# Fitting a minibinder to a bacterial anhydrase

This site on a bacterial anhydrase poses a mixed chemical problem. Its loops and strands set hydrophobic side chains beside charges and exposed backbone, so a binder must displace water without leaving polar groups unpartnered.

Target sequence: MIEQLKGRVPSIHAETMIHDSAQVIGDVRIAKNVSVWPQSVLRADDDNFIEIGEGSNIQDGCICHVTPEAPLRIGKMVTVGHGAILHACTIEDGALIGIGSIILDGAVIEKGAQVGAGALVPPGKVIPKGSLAVGVPAKIVRELTENEIHDLEKNAEEYIELWKRDYREESEEIL

Starting minibinder, 63 residues: MTPEEKWQMEFDRAAPDLSEEELREFREDTAGNLKEEPEDDEQYRESAFLHKAVEKRLAELAQ

The predicted pose of the binder on its target:
Amino acid sequence: MIEQLKGRVPSIHAETMIHDSAQVIGDVRIAKNVSVWPQSVLRADDDNFIEIGEGSNIQDGCICHVTPEAPLRIGKMVTVGHGAILHACTIEDGALIGIGSIILDGAVIEKGAQVGAGALVPPGKVIPKGSLAVGVPAKIVRELTENEIHDLEKNAEEYIELWKRDYREESEEIL
Amino acid sequence: MTPEEKWQMEFDRAAPDLSEEELREFREDTAGNLKEEPEDDEQYRESAFLHKAVEKRLAELAQ
């Protein structure tokens, strides 16, 4: 369901997949090749916005919310794993947010960093570029290898390929 | 507002999105950190703040 809120209308690029069971409410800005998967909630109330950069995927059952003080910013080619909670944080390009993890207000997940499944990144914490953080609260445990960083980008590309193959109505385009 | 007070406020804003099961897991994980980590380590300090915040929220849910 895509819903305006007090005249704030979602801005969604035509080349996206928003599953019918997802909720997109208020000032949500969705760029090209983004996919939003079943039962995810993108709620941009509190006079703030959610911004999702090109090629990113918001997997099943995610909760994305903002505060009056801070928006939610998601960069390009970001993967947000099933059931993650993103609350008024910044996720930079190419990062991966693990299944069931929680990213709290003012936290920054820098370019190409990975948050492990089930981790909780506390308010204001920065996960450095290309780092792996795991646990509750999240602890930076090492840098990702070049192959691991490549795999994060490839995962986002695979999600783009998946929805264009399986979730796009064939009557809309001749490939 | 102190850094600790800001941290607490920010946690409390997100707390309604956290399930009781998640909160219990966080309490357990932070308790483990408080037992194993050096007290002057950032992980210990963050675990202490998170443990306190999670216990407060669980107490609220029990009322």

Every structure and outcome here is computed, and none is measured. Each design is compared with the working design, the best so far, and only improvements carry forward. Residues belong to the binder unless marked as the target's.

## p.Glu10Met

Problem: The starting design has no reliable pose, so Glu10 in helix 1 has no known partners. What does methionine do here?

Solution: Predicted affinity is about the same. The pose stays uncertain, leaving no contacts to interpret.

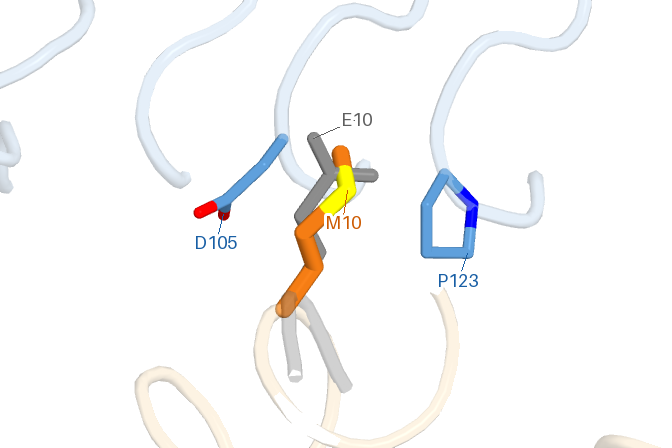
p.Glu10Met near target Asp105 and Pro123, with the old side chain gray, the new one orange and target residues blue. Dashes in these pictures mark polar contacts in a single prediction; a bond that most other predictions lack is treated as absent in the text.

## p.Glu46Met

Problem: Glu46 in helix 3 also lacks assignable contacts. How does methionine fare?

Solution: This design is expected to be a weaker binder. Without a dependable pose, the cause is unclear.

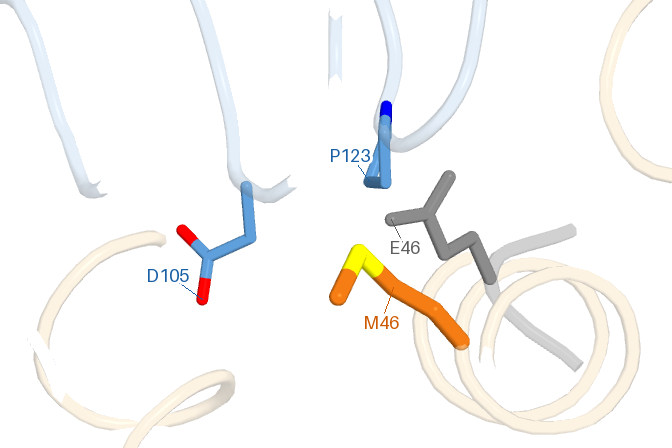
p.Glu46Met near target Asp105 and Pro123, with the old binder overlaid on the new pose.

## p.Asp17Lys

Problem: The partners of Asp17 in helix 1 are unresolved. What if its charge is reversed?

Solution: Predicted affinity is lower. The binder's placement remains too uncertain to say why.

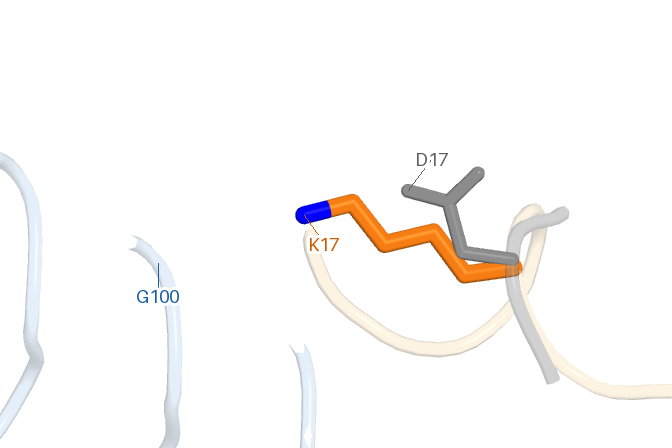
p.Asp17Lys near target Gly100, with the old binder overlaid on the new pose.

## p.Glu22Arg

Problem: Glu22 in helix 2 has no established partner either. What does charge reversal do here?

Solution: It is predicted to stabilize the complex and enters the working design. A defined pose emerges, with Arg22 hydrogen-bonding to the backbone of target Gly100. Arginine can donate hydrogen bonds to carbonyls, unlike glutamate, and probably provides an anchor.

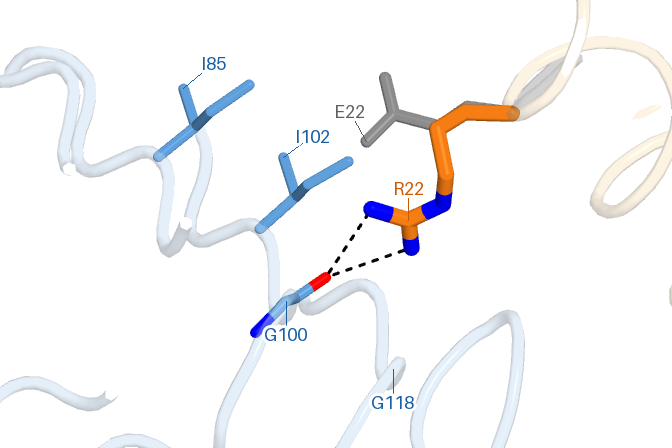
p.Glu22Arg with target Ile85, Gly100, Ile102 and Gly118.

## p.Ala14Asn and p.Glu46Val

Problem: Ala14 in helix 1 touches target His87. Glu46 lies against target Pro137 and Lys125, forming a salt bridge with the latter. What happens when both change?

Solution: The pair is predicted to destabilize the complex. The pose becomes uncertain again, and neither edit can be blamed alone.

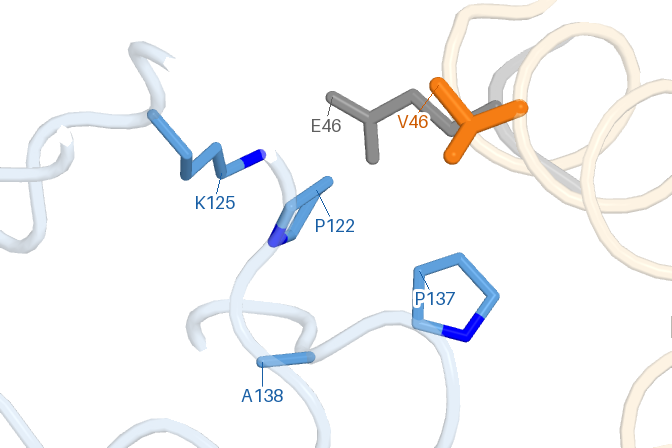
p.Glu46Val with target Pro122, Lys125 and Pro137.

## p.Asp29Tyr

Problem: Asp29 in helix 2 rests on target Val136. Does an aromatic ring make a difference?

Solution: Predicted affinity hardly moves. Tyr29 touches target Gly135 as well as Val136, without evident benefit.

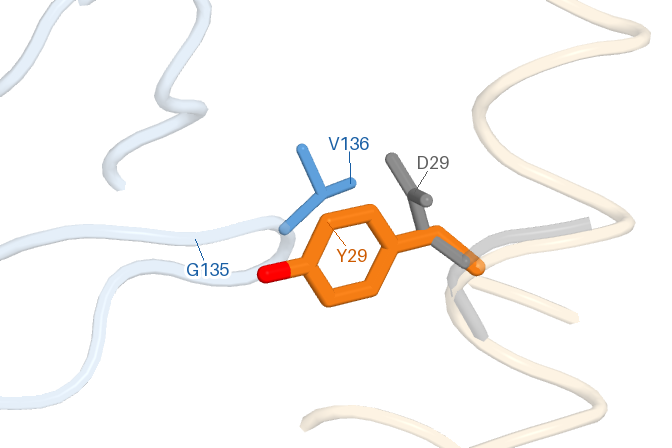
p.Asp29Tyr with target Gly135 and Val136.

## p.Trp7Phe and p.Gln43Asp

Problem: Trp7 in helix 1 covers target Pro122 and Pro123. Gln43 in helix 3 touches target Lys139 and hydrogen-bonds to the backbone of target Pro137. What if both shrink?

Solution: Binding is expected to be similar. Phe7 retains both prolines, while Asp43 keeps the lysine contact but loses the hydrogen bond. Glu46 leaves target Pro137, and Glu37 gains a salt bridge with target Lys139, so gains and losses may cancel.

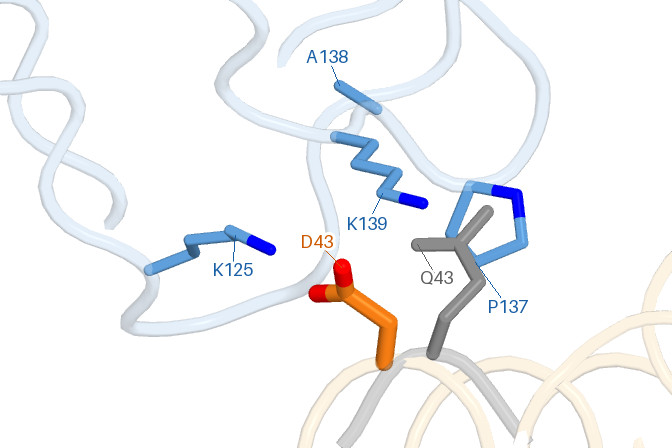
p.Gln43Asp with target Pro137 and Lys139.

## p.Glu10Ala

Problem: In the working design, Glu10 leans on target Pro123. What follows from trimming it to alanine?

Solution: Predicted affinity is far higher, and the edit is kept. Ala10 nestles against target Asp105 and Pro123. A methyl group probably fits a tight space while removing a negative charge near the target's aspartate.

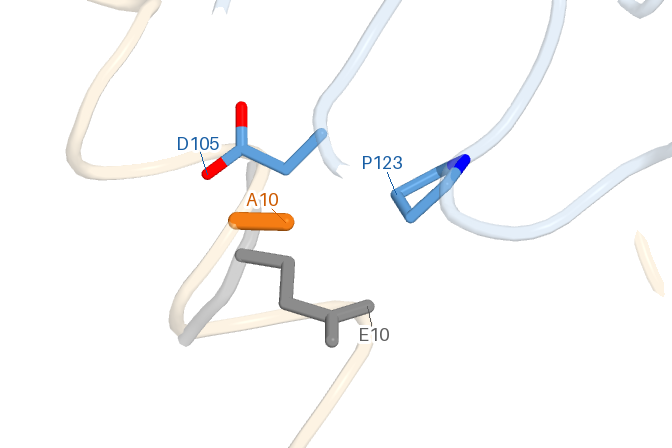
p.Glu10Ala with target Asp105 and Pro123.

## p.Ser47Met

Problem: Ser47 in helix 3 only grazes target Pro137. How does a longer, hydrophobic side chain do?

Solution: The design is expected to be a much weaker binder. Met47 meets the proline and Leu50 reaches target Val136, but Glu42 loses its salt bridge to target Lys125, and Gln43 loses its hold on target Pro137 and Lys139. The bulk may displace helix 3.

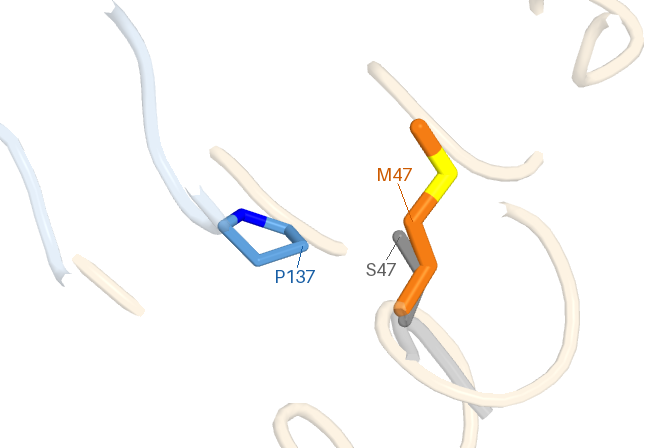
p.Ser47Met with target Pro137.

## p.Asp29Ile

Problem: Asp29 still sits against target Val136. What about a branched hydrocarbon here?

Solution: Predicted affinity is higher, so Ile29 stays. It touches the same valine, although Leu50 loses target Pro137. Isoleucine plausibly matches this small hydrophobic partner better than charged aspartate or bulky tyrosine.

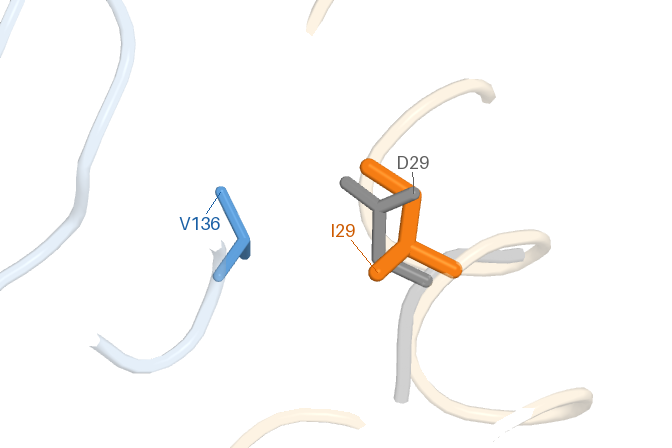
p.Asp29Ile with target Val136.

## p.Ser47Tyr

Problem: Ser47 makes only glancing contact with target Pro137. How does tyrosine compare?

Solution: It is predicted to destabilize the complex. Tyr47 and Leu50 meet the proline as Glu46 leaves it, and Glu39 pairs with target Lys139. Crowding may outweigh the added contacts.

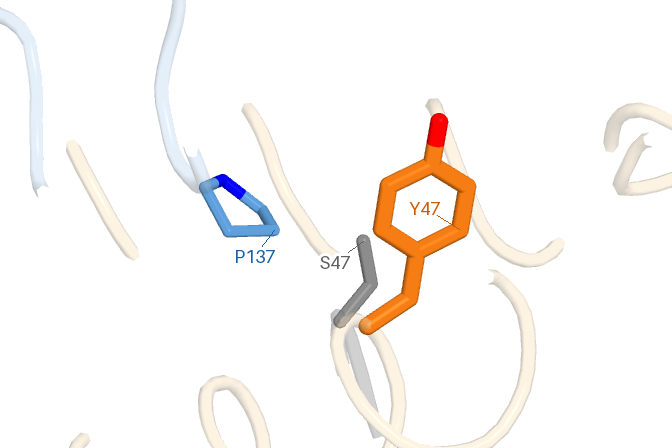
p.Ser47Tyr with target Pro137.

## p.Glu37Tyr and p.Glu46Asp

Problem: Glu37, in a loop, has no lasting target contact. Glu46 touches target Pro122 and Pro137 and forms a salt bridge with target Lys125. What do these edits do together?

Solution: A stronger binder is expected, and both carry forward. Tyr37 brushes target Lys139, and Asp46 keeps the prolines without the salt bridge. Trp7 gains target Leu120 and Leu50 regains target Pro137, suggesting closer seating, though neither edit can claim sole credit.

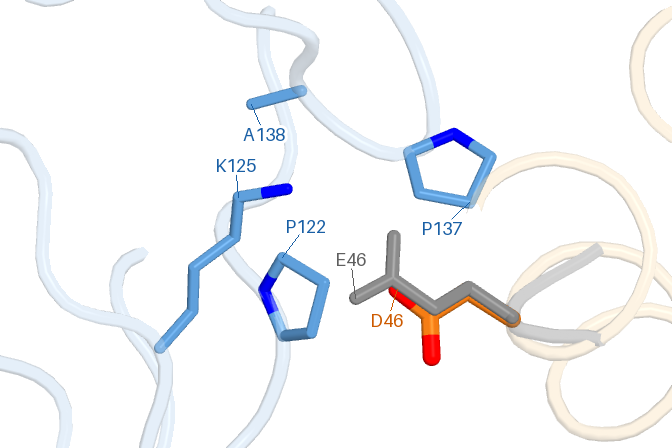
p.Glu46Asp with target Pro122, Lys125 and Pro137.

## p.Asp46Tyr

Problem: Asp46 contacts target Pro122 and Pro137. What does tyrosine offer them?

Solution: Predicted affinity is essentially unchanged. Tyr46 also reaches target Leu120 and Pro123, but Trp7 loses target Leu120 and Pro122, and Leu18 loses target Ile102. The ring seems to take over surface already covered.

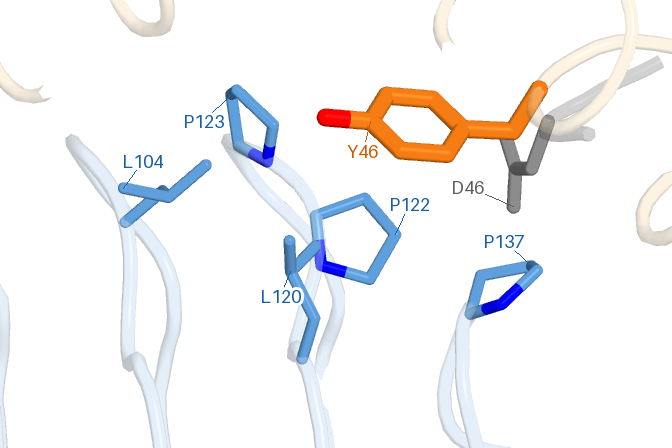
p.Asp46Tyr with target Leu120, Pro122, Pro123 and Pro137.

## p.Glu42Gln

Problem: Glu42 in helix 3 forms a salt bridge with target Lys125. Does its charge matter?

Solution: The complex is predicted to be about as stable. Gln42 has no persistent target contact, so the bridge probably contributes little, as is common for ion pairs exposed to water.

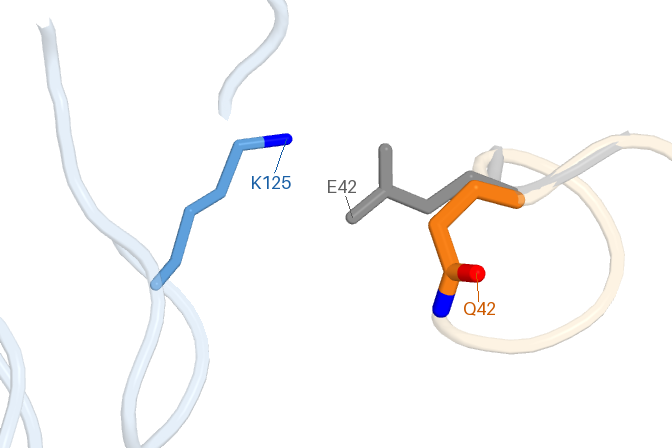
p.Glu42Gln with target Lys125.

## p.Ala10Leu

Problem: Ala10 sits against target Asp105 and Pro123. What does a larger hydrocarbon do?

Solution: Predicted affinity is far lower. Leu10 keeps both partners and Ala14 gains target His87, but Trp7 loses target Leu120. Leucine may wedge the surfaces apart, which would also fit methionine's failure to improve on glutamate.

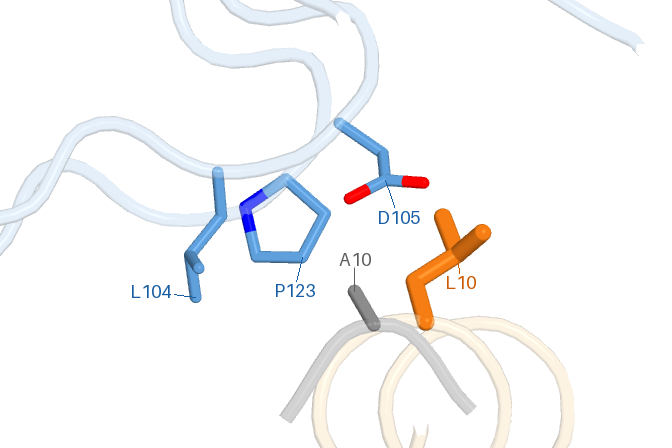
p.Ala10Leu with target Leu104, Asp105 and Pro123.

## p.Asp46Val

Problem: Asp46 holds a charge beside target Pro122 and Pro137. How does nonpolar valine compare?

Solution: A weaker binder is expected. Val46 retains both prolines and Ala14 gains target His87. However, Trp7 loses target Leu120, Leu50 loses target Pro137, and the salt bridge from Arg13 to target Asp105 breaks. Branching near the backbone may shift the binder.

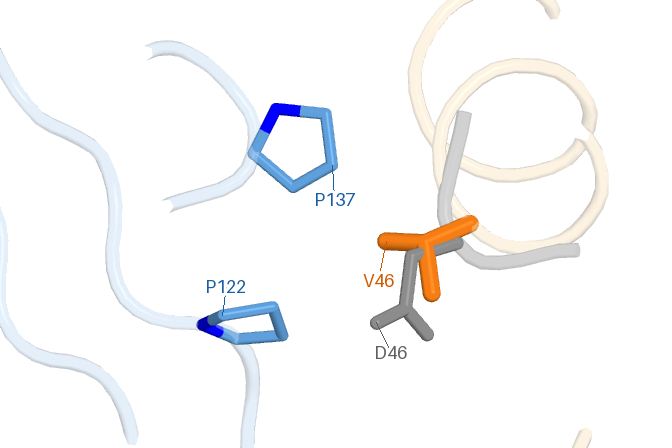
p.Asp46Val with target Pro122 and Pro137.

## p.Asp46Phe

Problem: What if phenylalanine replaces Asp46 against the same two target prolines?

Solution: Predicted affinity stays roughly level. Phe46 mirrors tyrosine's contacts, with the same losses at Trp7 and Leu18. Arg22 adds packing against target Gly118, and Gln43 against target Pro137, but the exchange appears even.

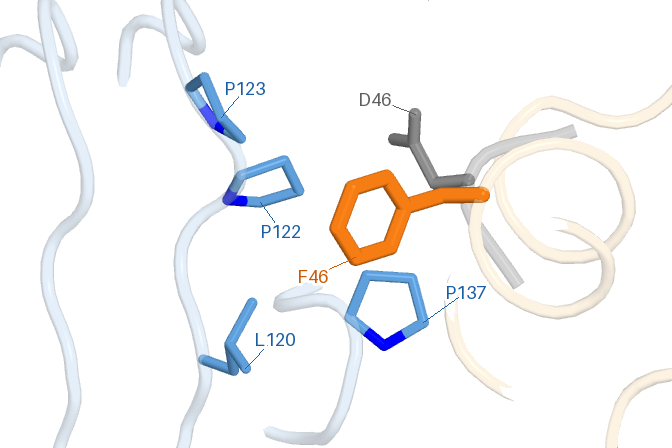
p.Asp46Phe with target Leu120, Pro122, Pro123 and Pro137.

## p.Arg13Lys and p.Tyr37Arg

Problem: Arg13 in helix 1 lies against target Thr67 and His87 and forms salt bridges with target Glu69 and Asp105. Tyr37 skims target Lys139. What comes of editing both?

Solution: The pair is predicted to destabilize the complex greatly. Lys13 keeps only target Thr67 and Glu69, while Ala14 picks up target His87. Arg37 brings positive charge near target Lys139. Lost contacts, repulsion or both may be responsible.

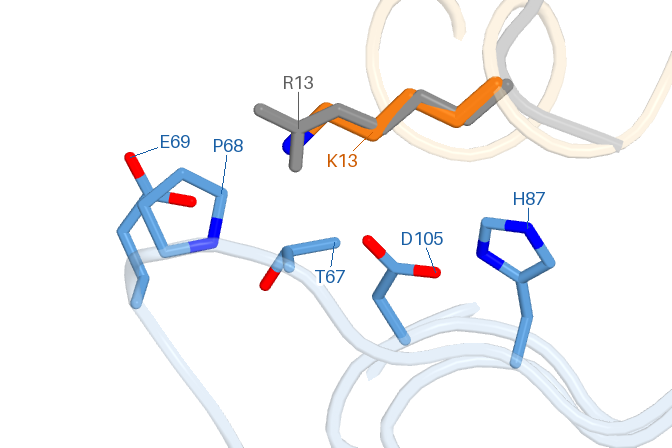
p.Arg13Lys with target Thr67, Glu69, His87 and Asp105.

## The resulting design

The best design combines p.Glu10Ala, p.Glu22Arg, p.Asp29Ile, p.Glu37Tyr and p.Glu46Asp. Its interface is confidently modelled, and its predicted affinity is far higher than the starting design's.

Final sequence: MTPEEKWQMAFDRAAPDLSEERLREFREITAGNLKEYPEDDEQYRDSAFLHKAVEKRLAELAQ

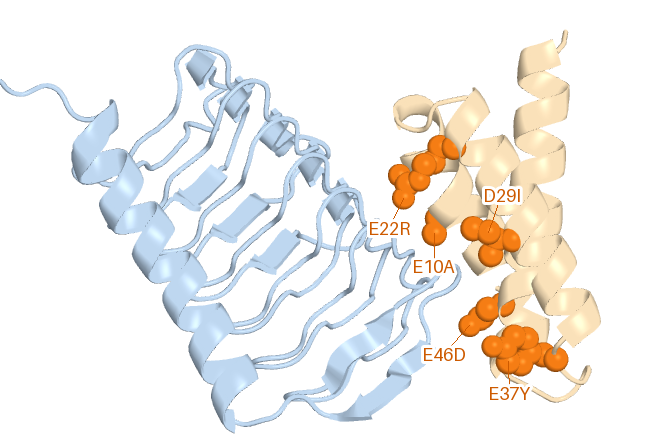
The whole final complex, with the target pale blue, the binder pale orange and side chains that differ from the start as orange spheres.

## What this target wants

The predictions favor hydrophobic cover for the target's nonpolar loops. Trp7 lies on target Leu120, Pro122 and Pro123, Phe26 on target Ile102, Leu120 and Val136, and Leu50 on target Leu120 and Pro137. Isoleucine is preferred at position 29, against target Val136.

Polar anchors surround this patch. Arg22 hydrogen-bonds to the target backbone at Gly100 and Gly118, while Asn33 and Gln43 do so at target Val136 and Pro137, respectively. Arg13 pairs with target Glu69 and Asp105, although no design isolates its contribution.

The predictions also favor small side chains at close approaches: alanine at position 10 and serine at 47. Position 46 accepts aspartate or an aromatic ring. They disfavor bulk at 10 and 47, valine or methionine at 46, lysine at 17 and possibly positive charge near target Lys139.